The site on the target, a carrier domain-containing protein from the PVC group of bacteria, posed a problem of mixed chemistry. Hydrophobic side chains lay among charged and polar ones across its helices and loops, and a binder that covers such a surface has to make up for the water it displaces from the polar groups.

Target sequence: MDENIEQQIKEMIVERLFLKIKPQDMENDKGLIDVYGIDSFNIMEIVVGLEELYGITIKPGEFKLSNFKTVGTIAEFVRSKKK

Starting nanobody: QVQLVESGGGSVQPGGSLRLSCVVSGYTSGLHAVGWFRQVPGKGLEWVSGIYVRSGNAYYADSVKGRFTISQDNAKNTVYLQMNSLKPEDTAMYYCAALWIFPELDLMLRYWGKGTQVTVSS

The two are predicted to dock like this:
Amino acid sequence: MDENIEQQIKEMIVERLFLKIKPQDMENDKGLIDVYGIDSFNIMEIVVGLEELYGITIKPGEFKLSNFKTVGTIAEFVRSKKK
Amino acid sequence: QVQLVESGGGSVQPGGSLRLSCVVSGYTSGLHAVGWFRQVPGKGLEWVSGIYVRSGNAYYADSVKGRFTISQDNAKNTVYLQMNSLKPEDTAMYYCAALWIFPELDLMLRYWGKGTQVTVSS
């Protein structure tokens, strides 16, 4: 089990979106849209970043709003794809 | 079936201009946003610009602000990227991407075009 996935996701998000916070200040259970102001295009950038970082392809049926609500749910999704 | 078809790529000298088009065909109800990404061989995709279909609000990566303009013609289901003051570092394959959001179904759909090449060189 890769215990660093959440931190890797935070680092990628902060870097790709040029957020003004440090990755370690992002919380796993806070809403990306509601708390961090991430919009629909930011979600597309995050998806692209995940595919590149983990070498995965997100299929149409896997592209659900609930999978991308928080760092925590993204991490759960990534772990499921790596299996 | 949804299709995104890019056009307008080509070769130009530094300082030149090109206008890219992305035509979205097929089912367009619920189309939320259309944007452009670019890729240099061997590197990752870089987001360039995007437009929200309903509001018309446009957004740009810092590297292209002031030089590129995204716009839409909803009657033709077409999004344009006007690229002015082109630089050699703008050389890339440019991809159109479209996003649908259906909150009641907990569903997003993302489609990519096949890309159009832009080459900026002397």
């Amino acid at each position: 089990m890769d215990e660093n996935i959440e931190q890797q996701i935070k680092e990628m998000i902060v870097e790709r979106l040029f957020l003004k916070i440090k990755p370690q200040d992002m919380e796993n259970d806070k809403g990306l849209i509601d708390v961090y102001g991430i919009d629909s295009f930011n979600i597309m950038e995050i998806v692209v970043g995940l595919e590149e970082l983990y070498g995965i392809t997100i299929k149409p049926g896997e592209f659900k709003l609930s999978n991308f609500k928080t760092v925590g749910t993204i991490a759960e999704f990534v772990r499921s794809k790596k299996k | 079936q949804v299709q995104l078809v890019e056009s307008g790529g080509g070769s130009v000298q530094p300082g030149g201009s090109l206008r890219l088009s992305c035509v979205v065909s097929g089912y367009t109800s619920g189309l939320h946003a259309v944007g452009w990404f670019r890729q240099v061989p061997g590197k990752g995709l870089e987001w360039v610009s995007g437009i929200y279909v309903r509001s018309g609000n446009a957004y740009y990566a810092d590297s292209v602000k002031g030089r590129f303009t995204i716009s839409q013609d909803n009657a033709k289901n077409t999004v344009y990227l006007q690229m002015n003051s082109l630089k050699p570092e703008d050389t890339a394959m440019y991809y159109c991407a479209a996003l649908w959001i259906f909150p009641e179904l907990d569903l997003m759909l993302r489609y990519w075009g096949k890309g159009t090449q832009v080459t900026v060189s002397s």

All structures and binding outcomes were computational predictions, and none was measured. Residues were numbered sequentially along each chain, without an antibody numbering scheme. Each mutant was built on and compared with the baseline, the best design up to that point.

With serine in place of Gly35 in CDR1, the binder was predicted to bind more avidly. The starting design had no reliable docking position, whereas the mutant docked with Ser35 against the target's Met44. The small added side chain may have filled space that glycine left empty. This mutant became the baseline.

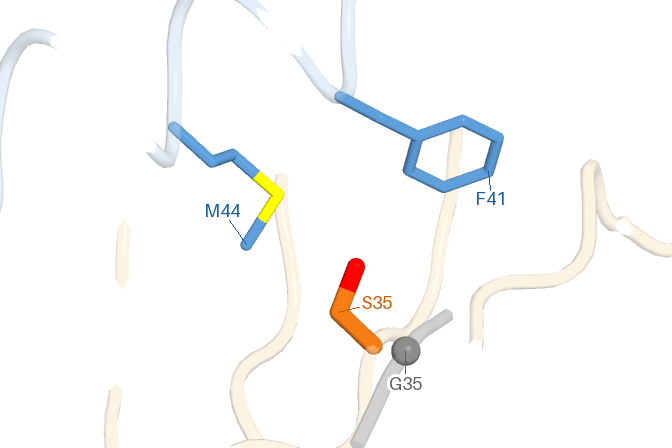
Serine in place of Gly35 near the target's Phe41 and Met44, with the old residue in gray, the new one in orange and target residues in blue. Throughout, dashed lines are the polar contacts of just the one model drawn; the text counts only contacts that most of the models share.

For the binder carrying glutamine in place of Phe102 and threonine in place of Pro103, predicted association was strongly disfavored. Both original CDR3 residues had only grazed the target's Leu65, yet the mutant could not be placed with confidence. Losing a ring and a rigid proline may have altered the loop's shape.

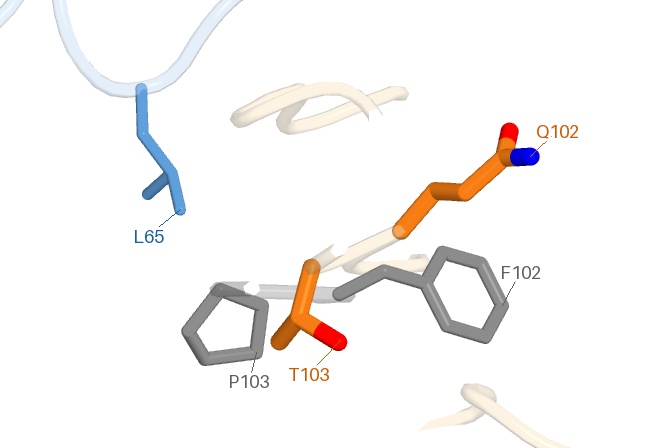
Glutamine in place of Phe102 and threonine in place of Pro103, overlaid on the earlier pose beside the target's Leu65.

The mutant with aspartate in place of His32 and glycine in place of Ser35 showed reduced predicted binding. Asp32 preserved the histidine's hydrogen bond to the target's Ser40, but Gly35 gave up Met44 and only brushed Phe41 on the target. This agreed with the earlier benefit of serine, although the aspartate could also have contributed.

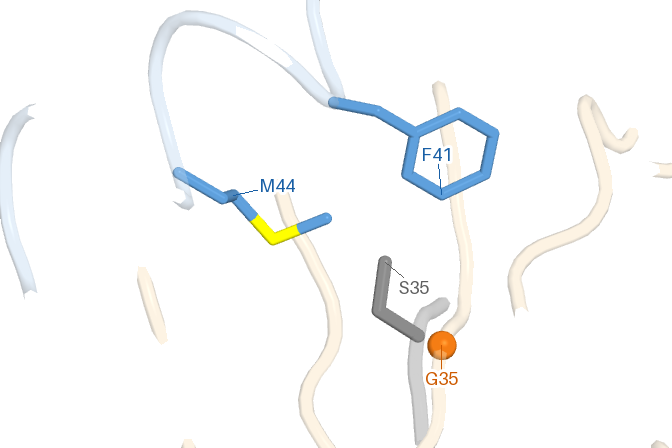
Glycine in place of Ser35, with the target's Phe41 and Met44.

With arginine in place of Ile51 in CDR2, the binder was expected to bind less avidly. The isoleucine had made only marginal contact with the target's Phe41, too little to explain why the mutant lacked a dependable pose. This position usually faces the nanobody's core, where a charge would be poorly accommodated.

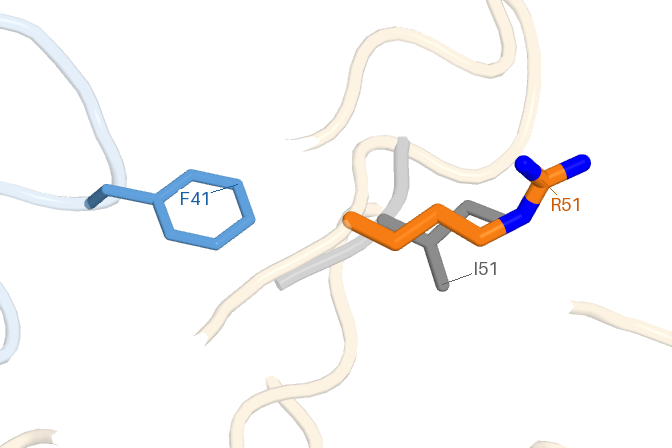
Arginine in place of Ile51, with the target's Phe41.

For the binder carrying isoleucine in place of Met108 in CDR3, predicted association was about on par with the baseline. Methionine had lain against the target's Ile43, Phe63, Leu65 and Phe68, with a backbone hydrogen bond to Phe63. Isoleucine contacted the target's Lys64 and Leu65 and bonded to its Gly61 backbone instead. New packing of the binder's Phe37 and Pro103 may have offset the losses, and Met108 was retained.

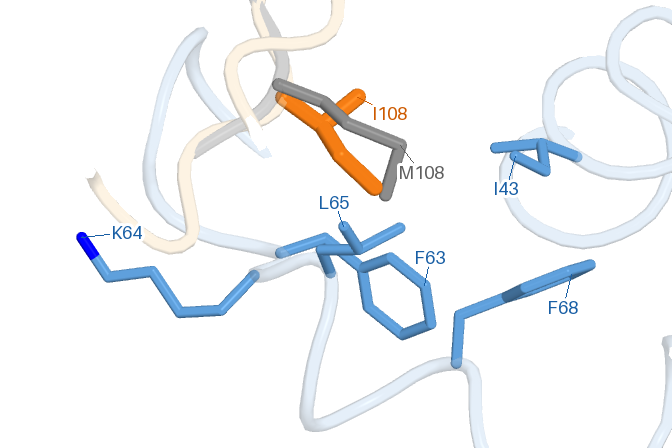
Isoleucine in place of Met108, with the target's Ile43, Phe63, Lys64, Leu65 and Phe68.

The mutant with lysine in place of Tyr59 and phenylalanine in place of Tyr111 showed greatly improved predicted binding. Lys59 in CDR2 kept the tyrosine's packing on the target's Phe41 and added a salt bridge to the target's Asp39, while Phe111 no longer held the target's Pro60 steadily. Lysine, a hydrocarbon chain tipped with a positive charge, suited an aromatic ring next to an acid. It was the likelier source of the gain, but neither mutation was tested alone. Both were carried forward.

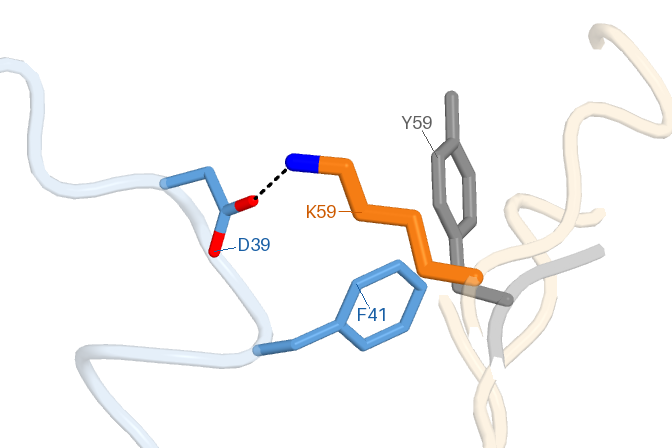
Lysine in place of Tyr59, with the target's Asp39 and Phe41.

With glycine in place of Asp106 and histidine in place of Arg110, the binder was predicted to bind far less avidly. Asp106 had hydrogen-bonded to the target's Ser66 and to the backbone of Leu65 and Ser66, whereas glycine made only a backbone bond to Leu65. His110 exchanged a salt bridge to the target's Glu51 and packing on Phe63 for contacts with Met44, Val47 and Ile58. The binder's Ser35 also left Met44, and the loss could not be assigned to either mutation.

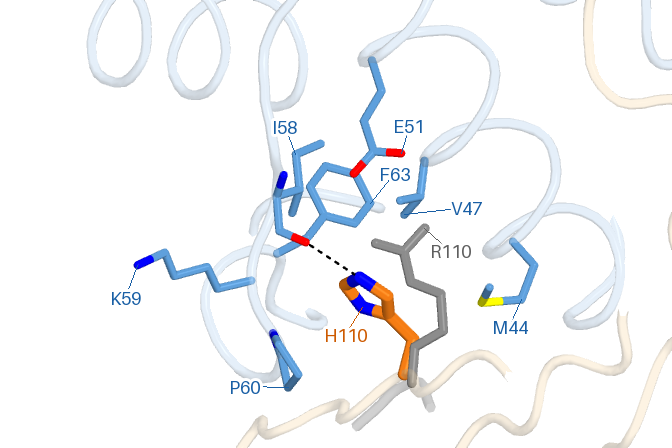
Histidine in place of Arg110, with target residues including Met44, Val47, Glu51, Ile58 and Phe63.

For the binder carrying valine in place of Met108, predicted association was disfavored. Valine kept the target's Phe63 and Leu65, including the backbone bond to Phe63, but did not reach Ile43. The binder's Leu99 and Arg110 also lost their packing on Phe63. Isoleucine had missed Ile43 without a clear penalty, so that contact alone did not explain the result; valine may simply have been too small.

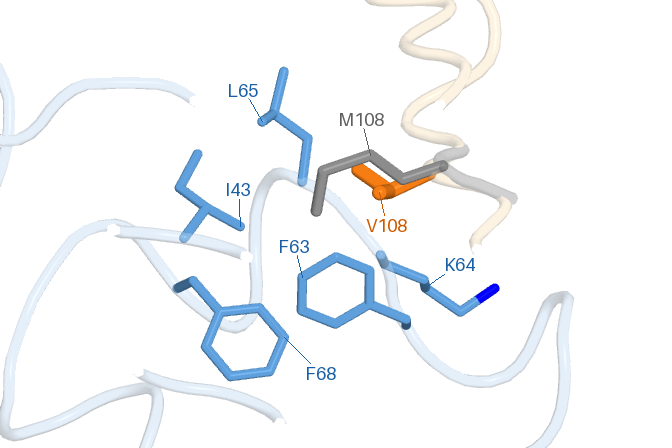
Valine in place of Met108, with the target's Ile43, Phe63, Lys64, Leu65 and Phe68.

The mutant with glycine in place of Val34 and glutamate in place of Arg110 showed sharply reduced predicted binding. It had no credible docked arrangement. Glutamate put a negative charge where arginine had paired with the target's Glu51, which plausibly caused repulsion. Val34 had scarcely met the target's Phe41, but its removal could have loosened the binder's fold beneath CDR1.

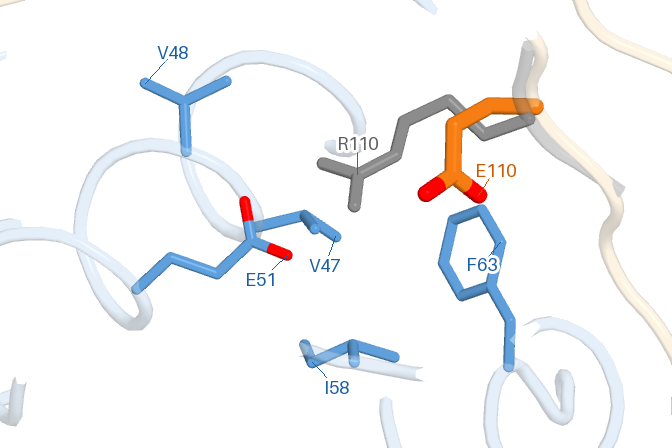
Glutamate in place of Arg110, overlaid on the earlier pose near the target's Val47, Val48, Glu51, Ile58 and Phe63.

With valine in place of Gly50 in CDR2, the binder was expected to bind much less avidly. Glycine had been in light contact with the target's Phe41, and the mutant could not be docked reliably. A branched side chain probably intruded on the space occupied by that ring.

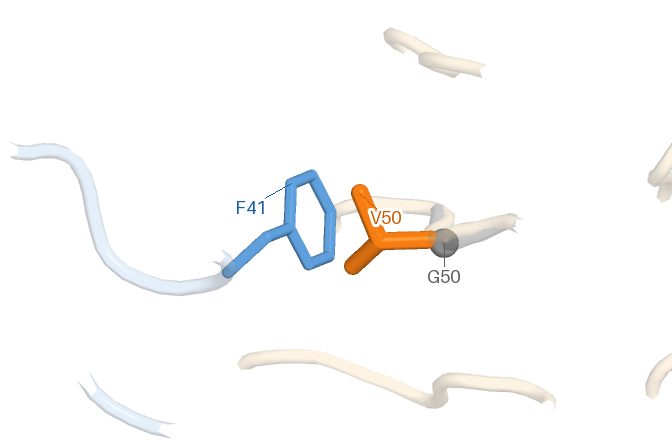
Valine in place of Gly50, overlaid on the earlier pose beside the target's Phe41.

For the binder carrying arginine in place of Tyr52, predicted association was heavily disfavored. Tyrosine had packed against the target's Ser40 and Phe41 and hydrogen-bonded to the Ser40 backbone. Arginine still bonded to Ser40 and touched Phe41, but lost the packing on Ser40 and formed no salt bridge with the target's nearby Asp39. The rigid ring apparently fitted better than a flexible, charged chain.

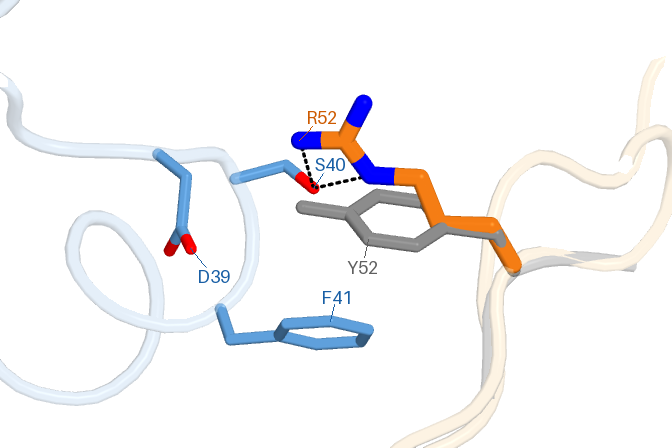
Arginine in place of Tyr52, with the target's Asp39, Ser40 and Phe41.

The mutant with asparagine in place of both Leu99 and Leu109 showed much weaker predicted binding. Leu99 had rested on the target's Met44 and Phe63, and Leu109 had skimmed Phe63. No convincing complex emerged, consistent with polar amides being poor partners for this hydrophobic patch, though the two effects were not separated.

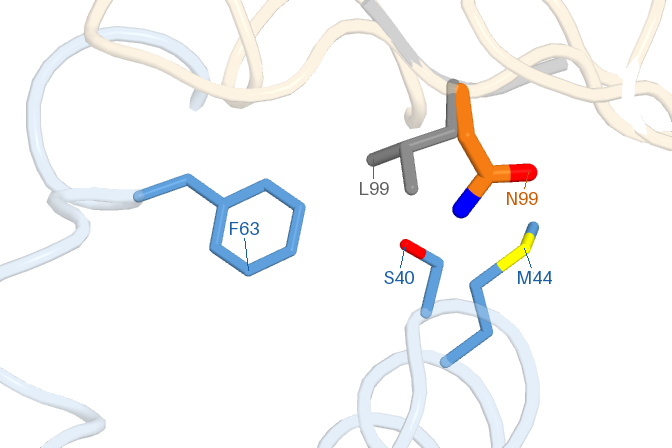
Asparagine in place of Leu99, overlaid on the earlier pose with the target's Ser40, Met44 and Phe63.

With valine in place of Asp106, the binder was predicted to bind far less avidly. Valine's side chain could not reproduce the aspartate's hydrogen bonds to the target's Leu65 and Ser66, and the pose became uncertain. This single mutation suggested that the carboxylate anchored CDR3, which also fitted the earlier mutant containing Gly106.

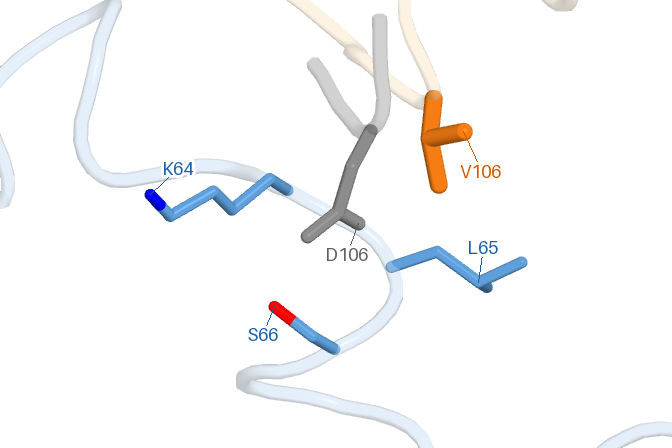
Valine in place of Asp106, with the target's Lys64, Leu65 and Ser66.

For the binder carrying aspartate in place of Ala97, predicted association was strongly disfavored. Alanine had lain at the edge of the target's Met44, and aspartate packed against it. The closer contact probably buried a charge beside a nonpolar side chain, with nothing to replace its lost water.

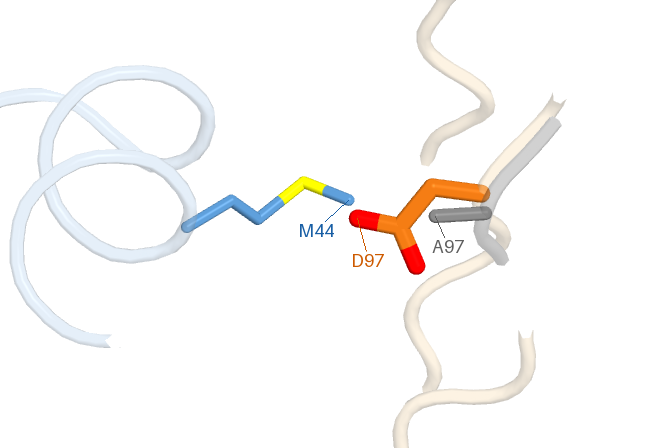
Aspartate in place of Ala97, with the target's Met44.

The mutant with tyrosine in place of Ile101 and valine in place of Phe102 showed greatly reduced predicted binding. Tyr101 stayed on the target's Leu65, while Val102 lost the phenylalanine's faint contact with it. The binder's Asp106 no longer packed on the target's Ser66, and its Ser35 left the target's Met44. These shifts suggested a wider displacement, for which either mutation could have been responsible.

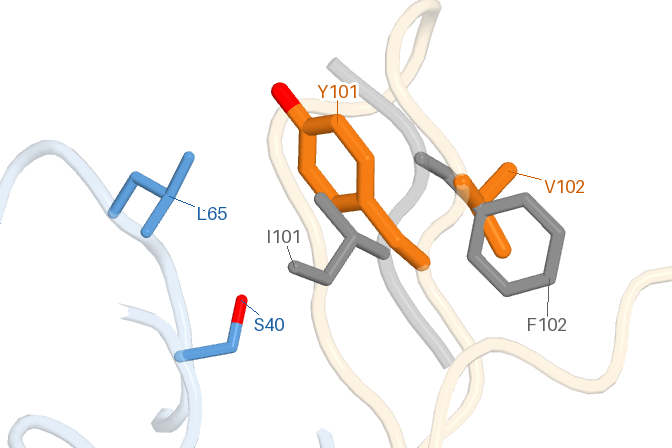
Tyrosine in place of Ile101 and valine in place of Phe102, with the target's Ser40 and Leu65.

With leucine in place of Arg110, the binder was expected to bind more avidly. Leucine gave up the salt bridge to the target's Glu51 and the contact with Phe63, and settled on Met44 and Val47. The binder's Phe37 gained packing on the target's Glu45, and the backbone bond from its Met108 moved from Phe63 to Gly61. Covering a hydrophobic helix face appeared to be worth more than the ion pair, and this mutant became the baseline.

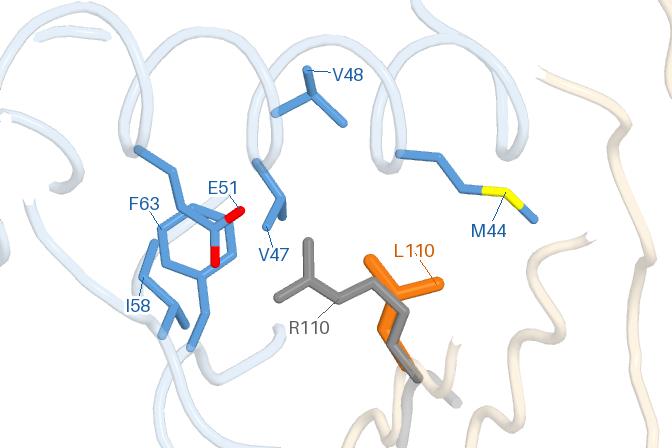
Leucine in place of Arg110, with target residues including Met44, Val47, Glu51 and Phe63.

For the binder carrying aspartate in place of Leu110, predicted association was heavily disfavored. Aspartate left the target's Met44 and Val47 for Phe63, and the binder's Met108 lost its backbone bond to the target's Gly61. An acid seemed ill suited to these hydrophobic surroundings close to the target's Glu51, as the mutant containing Glu110 had hinted.

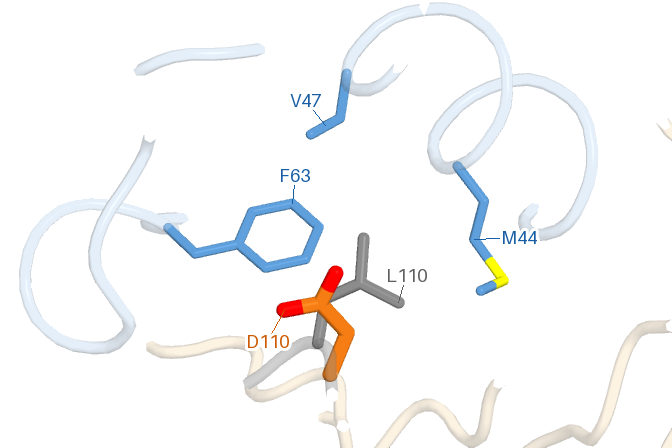
Aspartate in place of Leu110, with the target's Met44, Val47 and Phe63.

The mutant with isoleucine in place of Leu110 showed essentially unchanged predicted binding. Isoleucine covered the same target residues, Met44 and Val47, suggesting that aliphatic bulk mattered more here than branching. Leucine was kept.

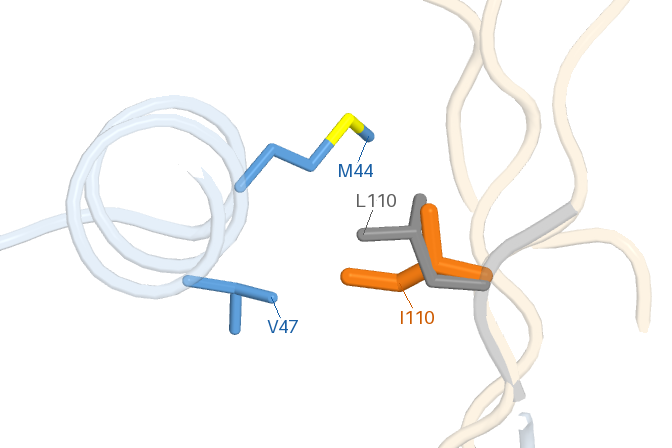
Isoleucine in place of Leu110, with the target's Met44 and Val47.

With threonine in place of Ser35 and tyrosine in place of Phe102, the binder was predicted to bind less avidly. Thr35 still packed on the target's Met44, and Tyr102 lost only a marginal contact with the target's Leu65. The contacts did not explain the decline or show which mutation caused it.

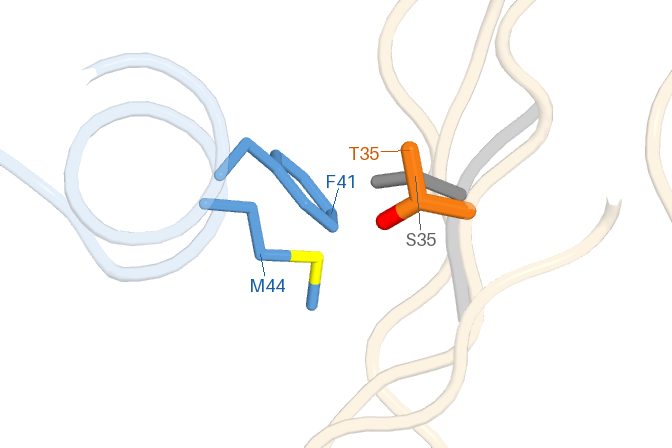
Threonine in place of Ser35, with the target's Phe41 and Met44.

The best design overall combined serine in place of Gly35, lysine in place of Tyr59, leucine in place of Arg110 and phenylalanine in place of Tyr111. Its interface was modelled with confidence, and its predicted binding far exceeded that of the starting nanobody.

Final sequence: QVQLVESGGGSVQPGGSLRLSCVVSGYTSGLHAVSWFRQVPGKGLEWVSGIYVRSGNAKYADSVKGRFTISQDNAKNTVYLQMNSLKPEDTAMYYCAALWIFPELDLMLLFWGKGTQVTVSS

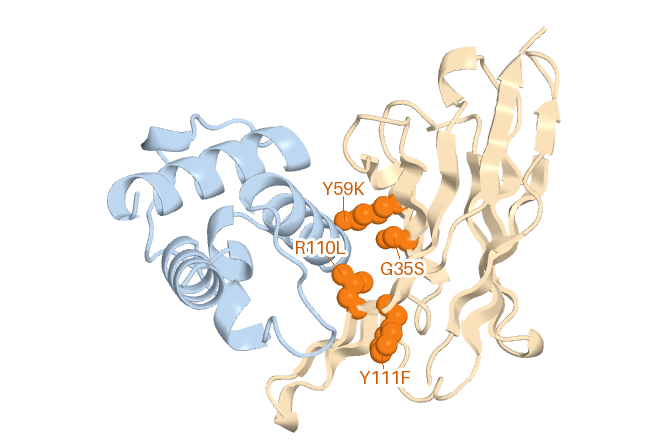
The whole final complex, with the target in pale blue, the binder in pale orange and side chains that differ from the start as orange spheres.

The predictions favored a binder that covered the target's hydrophobic residues and placed its charges beside specific polar partners. The target's Met44 was central, met by the binder's small Ser35, by Leu99 and by leucine or isoleucine at position 110, which also covered Val47. The target's Phe41 was best served by the binder's aromatic Tyr52, room at Gly50, and Lys59, which also paired with the target's Asp39. The target's loop around Phe63 and Leu65 suited methionine or isoleucine at binder position 108, with the binder's Asp106 hydrogen-bonding at Leu65 and Ser66. The framework residues Phe37, Leu45, Trp47 and Trp112 completed the binder's contact with the target helix, but were never varied.

The predictions argued against acids at binder positions 97 and 110, arginine at 51 or 52, valine at 50 or 108, and loss of the carboxylate at 106. Less certainly, because these positions were changed only in pairs, they favored keeping the binder's Leu99, Leu109 and the stretch from Ile101 to Pro103 intact.